# A nanobody against a DUF6416 domain-containing protein

Target, the DUF6416 domain-containing protein of Serinicoccus marinus: MNSQNVTVLVPSDRIAAFYAAFARWLEDGSEMAQEASSVSTSVWTDGDETLAAEVWSKFTVAARKVFDVMIDNPGKHYGSERLAELAGLETMYMLAGMVSWPKKHCERAGKEPLFRTHSLSTGGSNYWMEETTARVFREARDMA

Starting nanobody, numbered sequentially along the chain: EVQLVESGGGLVQAGGSLRLSCVASGIILSIGEVAWYRQPPGNERDWVATIYDDDTDYADSVKGRFTVSRDNAKNTLYLQMNSLEPEDTATYYCWDGERNIWGQGTLVTVSS

Folding the sequences together gives this model.
Amino acid sequence: MNSQNVTVLVPSDRIAAFYAAFARWLEDGSEMAQEASSVSTSVWTDGDETLAAEVWSKFTVAARKVFDVMIDNPGKHYGSERLAELAGLETMYMLAGMVSWPKKHCERAGKEPLFRTHSLSTGGSNYWMEETTARVFREARDMA
Amino acid sequence: EVQLVESGGGLVQAGGSLRLSCVASGIILSIGEVAWYRQPPGNERDWVATIYDDDTDYADSVKGRFTVSRDNAKNTLYLQMNSLEPEDTATYYCWDGERNIWGQGTLVTVSS
Repeated sequence: MNSQNVTVLVPSDRIAAFYAAFARWLEDGSEMAQEASSVSTSVWTDGDETLAAEVWSKFTVAARKVFDVMIDNPGKHYGSERLAELAGLETMYMLAGMVSWPKKHCERAGKEPLFRTHSLSTGGSNYWMEETTARVFREARDMA
Repeated sequence: EVQLVESGGGLVQAGGSLRLSCVASGIILSIGEVAWYRQPPGNERDWVATIYDDDTDYADSVKGRFTVSRDNAKNTLYLQMNSLEPEDTATYYCWDGERNIWGQGTLVTVSS
């Protein structure tokens, strides 16, 4: 257990707001990690390219291969088996693991996941990326 | 040289527990995404659990029974497996997502 004293100047009329935010930060354990239940997220839109580049930079190589398929084919729906095949994954059962943290990175940035899924009544899932999201992430990928 | 070495596998009765370890050398596990995957005999490799920073995520089939954790001082990833079922029988692999490096695996056999 290590700690440091930190001194910051807070406007007098903002002191109560500061302590409320700080208490929330302490309760969460990390200002980046928590409050998913209270965090509002928005869809990816034009103008988000720099934020998308930051998020993209955190993805693994394997995850980027999955998203390359969808970025390059906006609006196209893929079943799990086909998407895994095109992305070079050994099995479709690896897919959930490869896209798990990308969803969380988007959420931490205040955004919806970069891809959509729909569970099929016959089992399995479809995956796709909306055209605007694909455009944004295509630009982000090019910036990287 | 970069290596991930899994250990702790073995034979256990259904309902039992095991803890797997993955020791890394040549890389630092606290940087980026690290995970456990498993390959049941005669079947395909399947995702189990992932840790990034202090946050974790699990496949639905192991939620509530398995816990992934990390000891940064030992550069080691752990998988605590409780309430084991025969369906958990598999070779368990450690994966470093930053470098896309796999360990050689450790076999877990759960008997009825």

All structures and binding effects here are computational predictions, not experimental measurements.

## Trial 1: T56Y and W95V

With T56Y and W95V, binding is expected to fall far below that of the starting design, the current lead. The binder's T56 in CDR2 grazes target W101 and K104, while its W95 in CDR3 rests against target T60 and M98. The variant has no reliable pose. Valine probably cannot fill the indole's space, although tyrosine may also contribute.

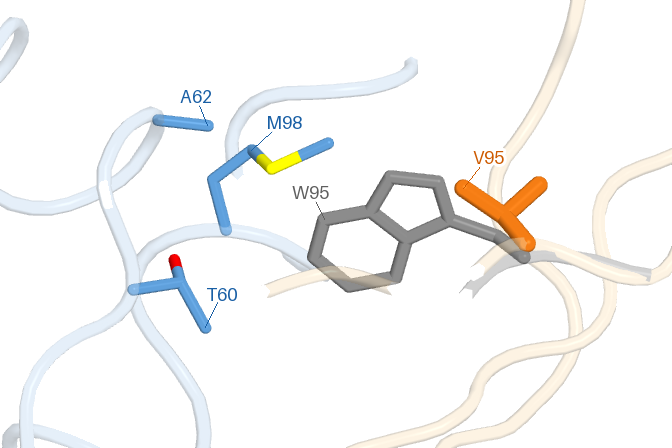
W95V near target T60, A62 and M98, overlaid on the earlier pose, with the old side chain gray, the new one orange and the target blue. In every panel, a dashed line is a polar contact in that particular model; the discussion ignores those that don't recur across predictions.

## Trial 2: D55I and D57E

Should D55I and D57E be made, predicted recognition deteriorates sharply. In CDR2, D55 lies against target W101 and forms a salt bridge with R108, while D57 hydrogen-bonds to target S100 and touches K104. Isoleucine removes one charge and glutamate extends the other, leaving no dependable pose.

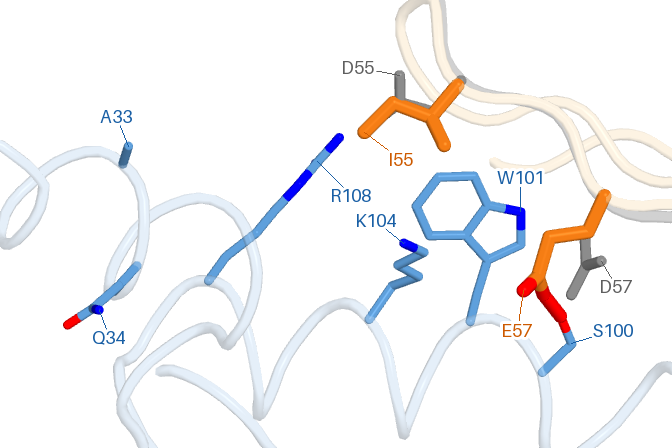
D55I and D57E with target S100, W101, K104 and R108.

## Trial 3: I51Q and D55Y

I51Q with D55Y likely makes a far poorer binder in the model. CDR2 residue I51 only brushes target W101, and tyrosine at 55 cannot form a salt bridge with target R108. No convincing complex emerges to separate the two effects.

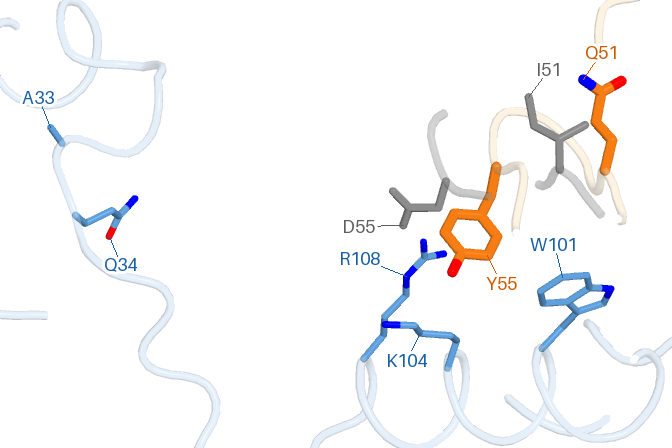
I51Q and D55Y with target W101, K104 and R108.

## Trial 4: T50N and G97H

Once T50N and G97H are introduced, binding is expected to drop steeply. The binder's T50 in CDR2 sits against target W101, and its G97 in CDR3 skims target T60 and V61. The pose becomes uncertain, perhaps because asparagine suits the indole poorly or histidine lacks room.

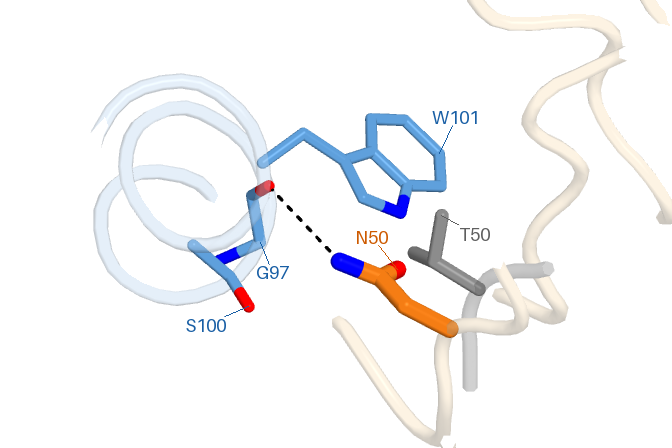
T50N with target G97, S100 and W101.

## Trial 5: D55K and D57W

If D55K and D57W are made, recognition is predicted to worsen greatly. Lysine brings a positive charge toward target R108, and tryptophan replaces the small partner of target S100. Repulsion and crowding are plausible, but no trustworthy pose confirms either.

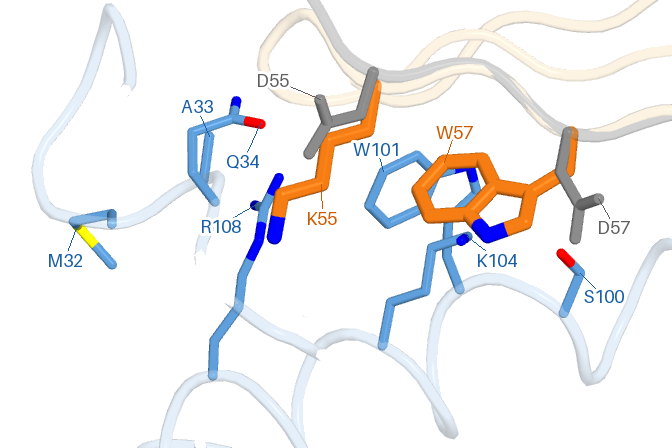
D55K and D57W overlaid on the earlier pose, near target S100, W101, K104 and R108.

## Trial 6: T56V

T56V gives a predicted binder far better than the current lead, and is carried forward. Valine keeps threonine's branched shape without its hydroxyl, still grazing target W101 but no longer K104. Nearby, the binder's T50 gains a backbone hydrogen bond with target W101, and its D53 gains a salt bridge with target R108. The benefit therefore seems indirect, perhaps a better-seated CDR2.

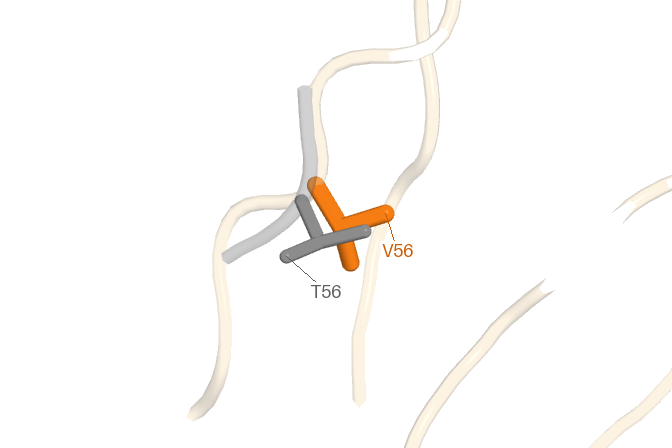
T56V, with no target residue close enough to draw.

## Trial 7: Y52M and D57L

With Y52M and D57L, binding is expected to decrease. Methionine in CDR2 keeps tyrosine's contacts with target W101 and H105. Leucine trades the S100 hydrogen bond and K104 contact for packing against target S100 and W101, and the binder's D53 loses its salt bridge. A flexible methionine may fit these rings less well, but neither mutation is isolated.

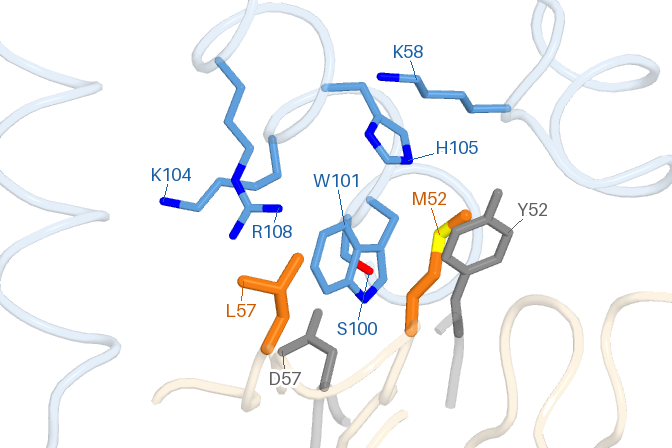
Y52M and D57L with target S100, W101, K104, H105 and R108.

## Trial 8: R99K

Should R99K be made, predicted recognition continues essentially unaltered. Neither side chain at this CDR3 position holds a steady target contact, and the charge is conserved. The T56V design remains the current lead.

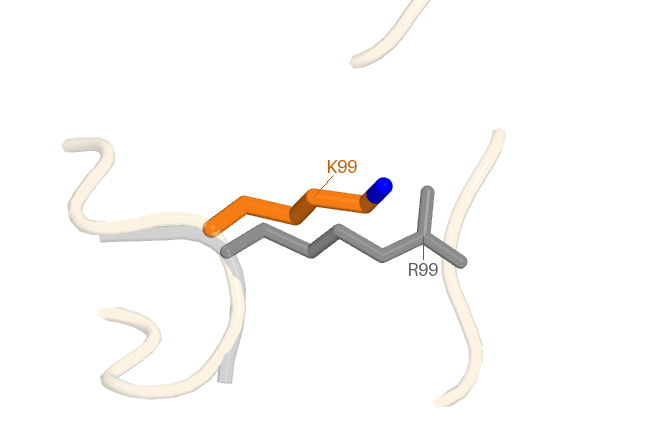
R99K, with no target residue near enough to show.

## Trial 9: T50G and I51F

T50G with I51F likely yields a much poorer binder, by prediction. Glycine removes the side chain lying against target W101, while phenylalanine enlarges its neighbor. A gap or a distorted CDR2 could explain why no credible pose remains.

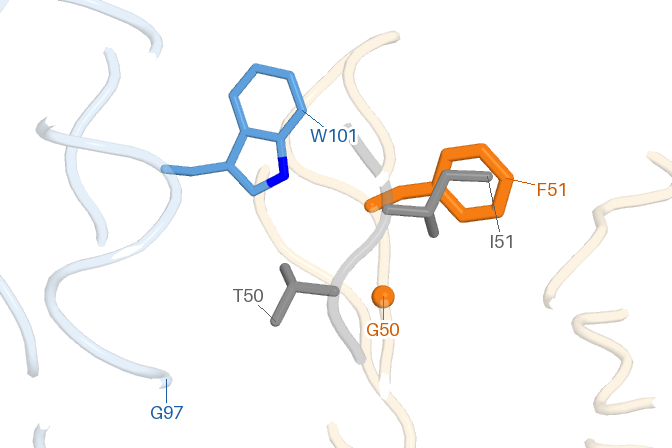
T50G and I51F overlaid on the earlier pose, beside target G97 and W101.

## Trial 10: D55N and G97A

Once D55N and G97A are in place, binding is expected to decrease greatly, with no reliable pose. Asparagine keeps aspartate's shape but lacks the charge for target R108. Alanine adds a methyl near target T60 and V61 and restricts the CDR3 backbone. Either small change could be responsible.

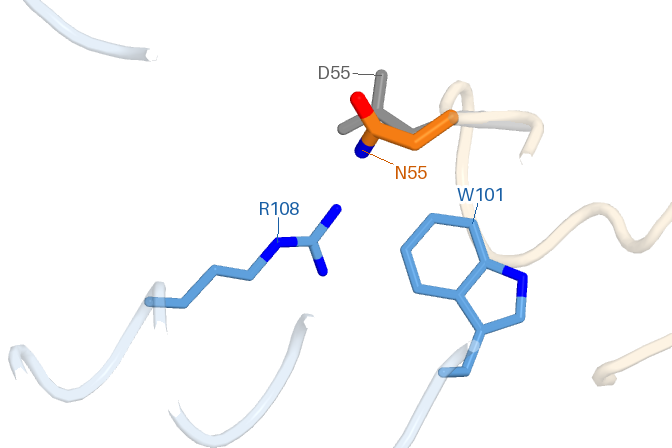
D55N with target W101 and R108.

## Trial 11: D53L and D55L

If D53L and D55L are made, predicted recognition deteriorates severely. Both CDR2 salt bridges with target R108 vanish. L53 instead meets target W25, D28 and M32, and L55 meets target M32 and W101. The binder's I28 now touches target F18, and its Y52 hydrogen-bonds to target D28. These new contacts evidently do not compensate.

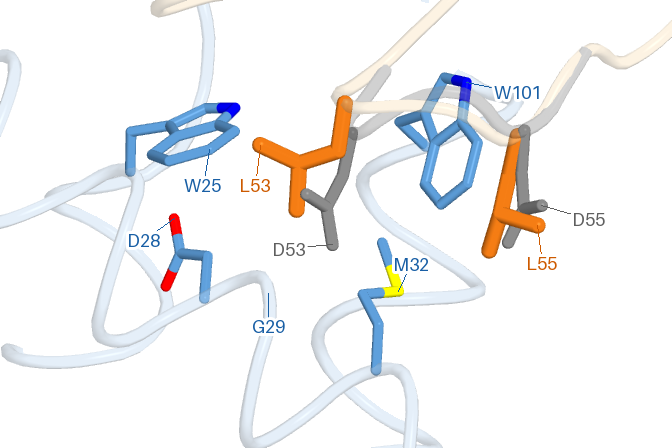
D53L and D55L with target W25, D28, M32 and W101, the old binder overlaid on the new pose.

## Trial 12: T50L and G97E

T50L with G97E is predicted to make a far weaker binder. Leucine adds bulk against target W101, and glutamate brings size and charge near target T60 and V61. The complex cannot be placed with confidence, possibly because space is tight at either site.

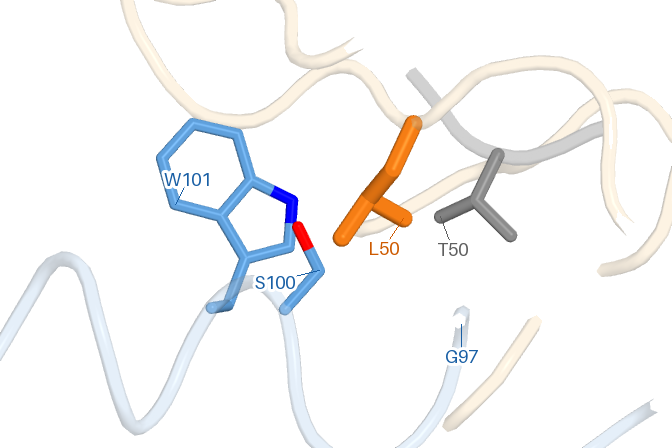
T50L with target G97, S100 and W101.

## Trial 13: W95T

With W95T alone, binding is expected to decrease. Tryptophan covers target T60 and M98, whereas threonine makes no lasting contact. This suggests that the large nonpolar surface matters, consistent with the earlier variant containing W95V.

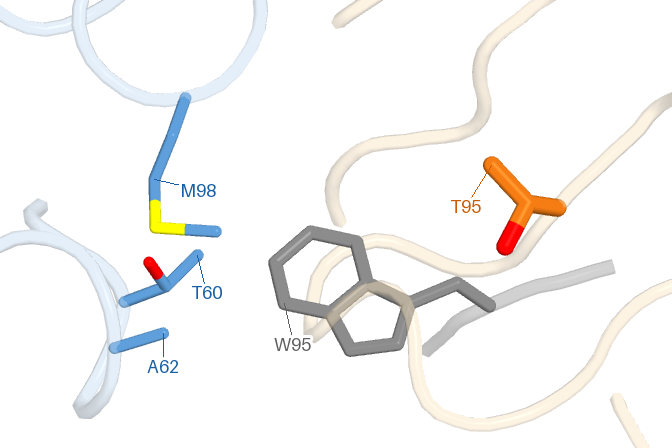
W95T with target T60, A62 and M98.

## Trial 14: I28T and D57L

Should I28T and D57L be made, recognition is predicted to improve, and both enter the current lead. Position 28 in CDR1 has no steady target contact before or after. L57 again lies against target S100 and W101, replacing aspartate's hydrogen bond, and the binder's D53 again loses its salt bridge. Nonpolar contact with the indole may help, but D57L fared worse alongside Y52M, so it cannot take sole credit.

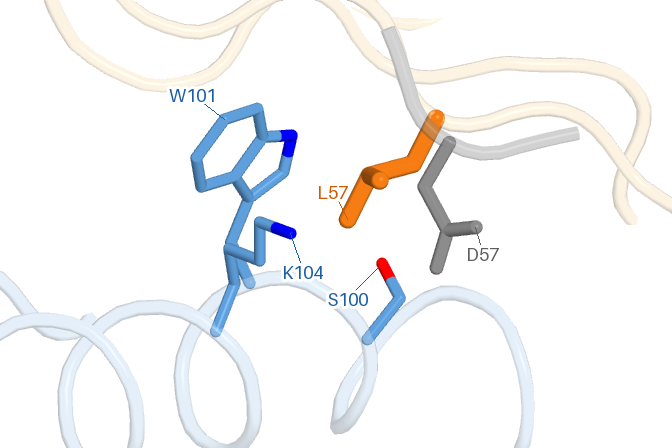
D57L with target S100, W101 and K104.

## Trial 15: T50M and D55E

T50M with D55E likely gives a far poorer binder in the model, without a dependable pose. Both lengthen side chains that rest on target W101. Glutamate preserves the charge facing target R108, so charge alone does not rescue this pair.

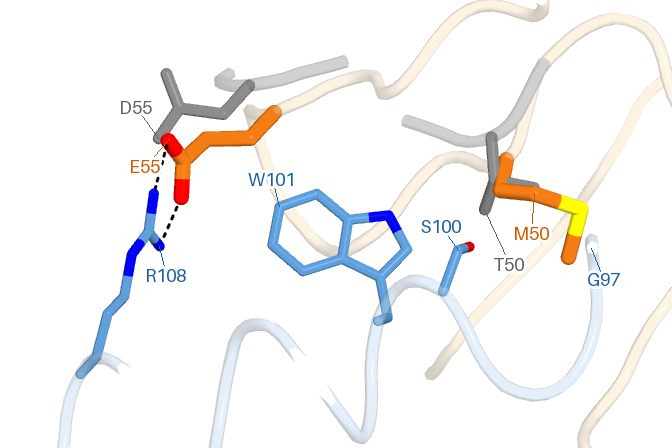
T50M and D55E with target G97, S100, W101 and R108.

## Trial 16: R99K

When R99K is applied to the newer lead, binding is expected to stay about level. The position again makes no stable target contact, and arginine is retained.

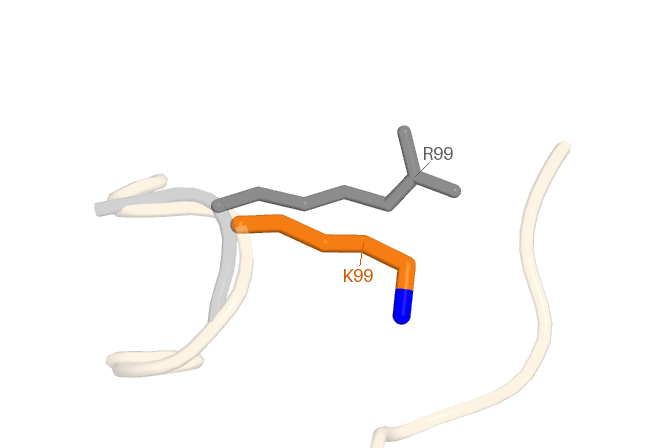
R99K, with no target residue within drawing range.

## Trial 17: V34N and N100D

If V34N and N100D are made, predicted recognition improves, and both are kept. Position 34 in CDR1 has no steady target contact, and position 100 in CDR3 grazes target A62 in either form. The binder's framework Y37 regains a contact with target M98 seen in the starting design. The mutated residues' own contacts do not explain the gain.

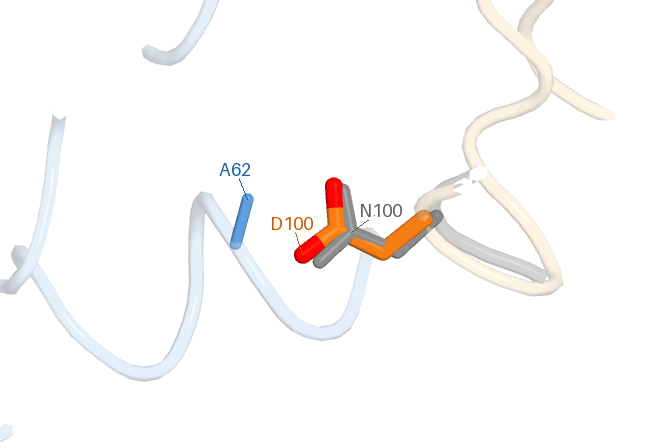
N100D beside target A62.

## Trial 18: L57Y and E98Q

L57Y with E98Q is predicted to make a much poorer binder than the current lead. The pose changes: Y57 meets target Y93 instead of S100 and W101, and CDR3 position 98 loses its faint contact with target V61. Tyrosine may be too large for the original site, though the lost charge could also matter.

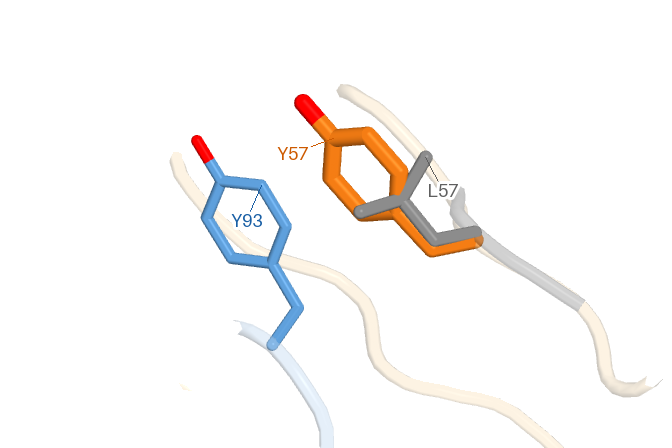
L57Y with target Y93, the old binder overlaid on the new pose.

## What the target wants from a binder

The best design, from trial 17, carries I28T, V34N, T56V, D57L and N100D. It has a confidently modelled interface and is predicted to bind far better than the start.

Final sequence: EVQLVESGGGLVQAGGSLRLSCVASGITLSIGENAWYRQPPGNERDWVATIYDDDVLYADSVKGRFTVSRDNAKNTLYLQMNSLEPEDTATYYCWDGERDIWGQGTLVTVSS

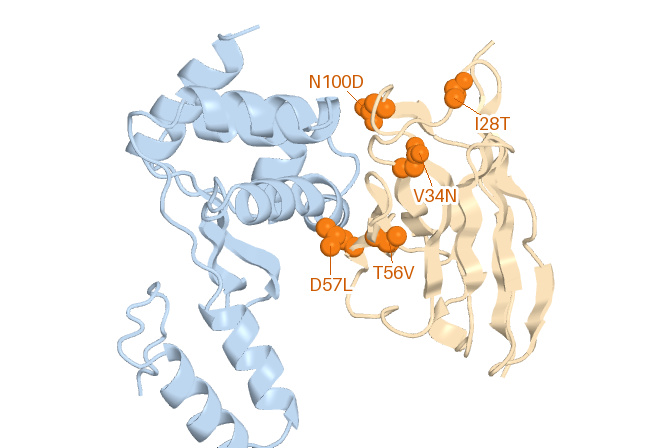
The final complex, with the target pale blue, the binder pale orange and the changed side chains as orange spheres.

The predictions favor surrounding the target's helical W101 with the binder's E33, T50, Y52, D55 and L57. They favor a small threonine at 50, an aromatic ring at 52 that also reaches target H105, and aspartate at 55 facing target R108. Valine at 56 is the one gain traced to a single mutation, while leucine at 57 helps only as part of one tested pair.

The target's M94 and M98 meet large aromatic side chains: the binder's W95 covers M98 and T60, its Y37 touches both methionines, and its W102 rests on M94. In the framework, R45 pairs with target E90 and hydrogen-bonds to T91, E44 and D46 touch target Y93, and W47 lies over target A96, G97 and S100. The framework residues and E33 were never varied, so their preferences are untested.

The predictions argue against shrinking the binder's W95 or placing large aromatics at 57. They also discourage replacing its T50, D55 or G97. Apart from W95, however, these warnings rest entirely on paired mutations.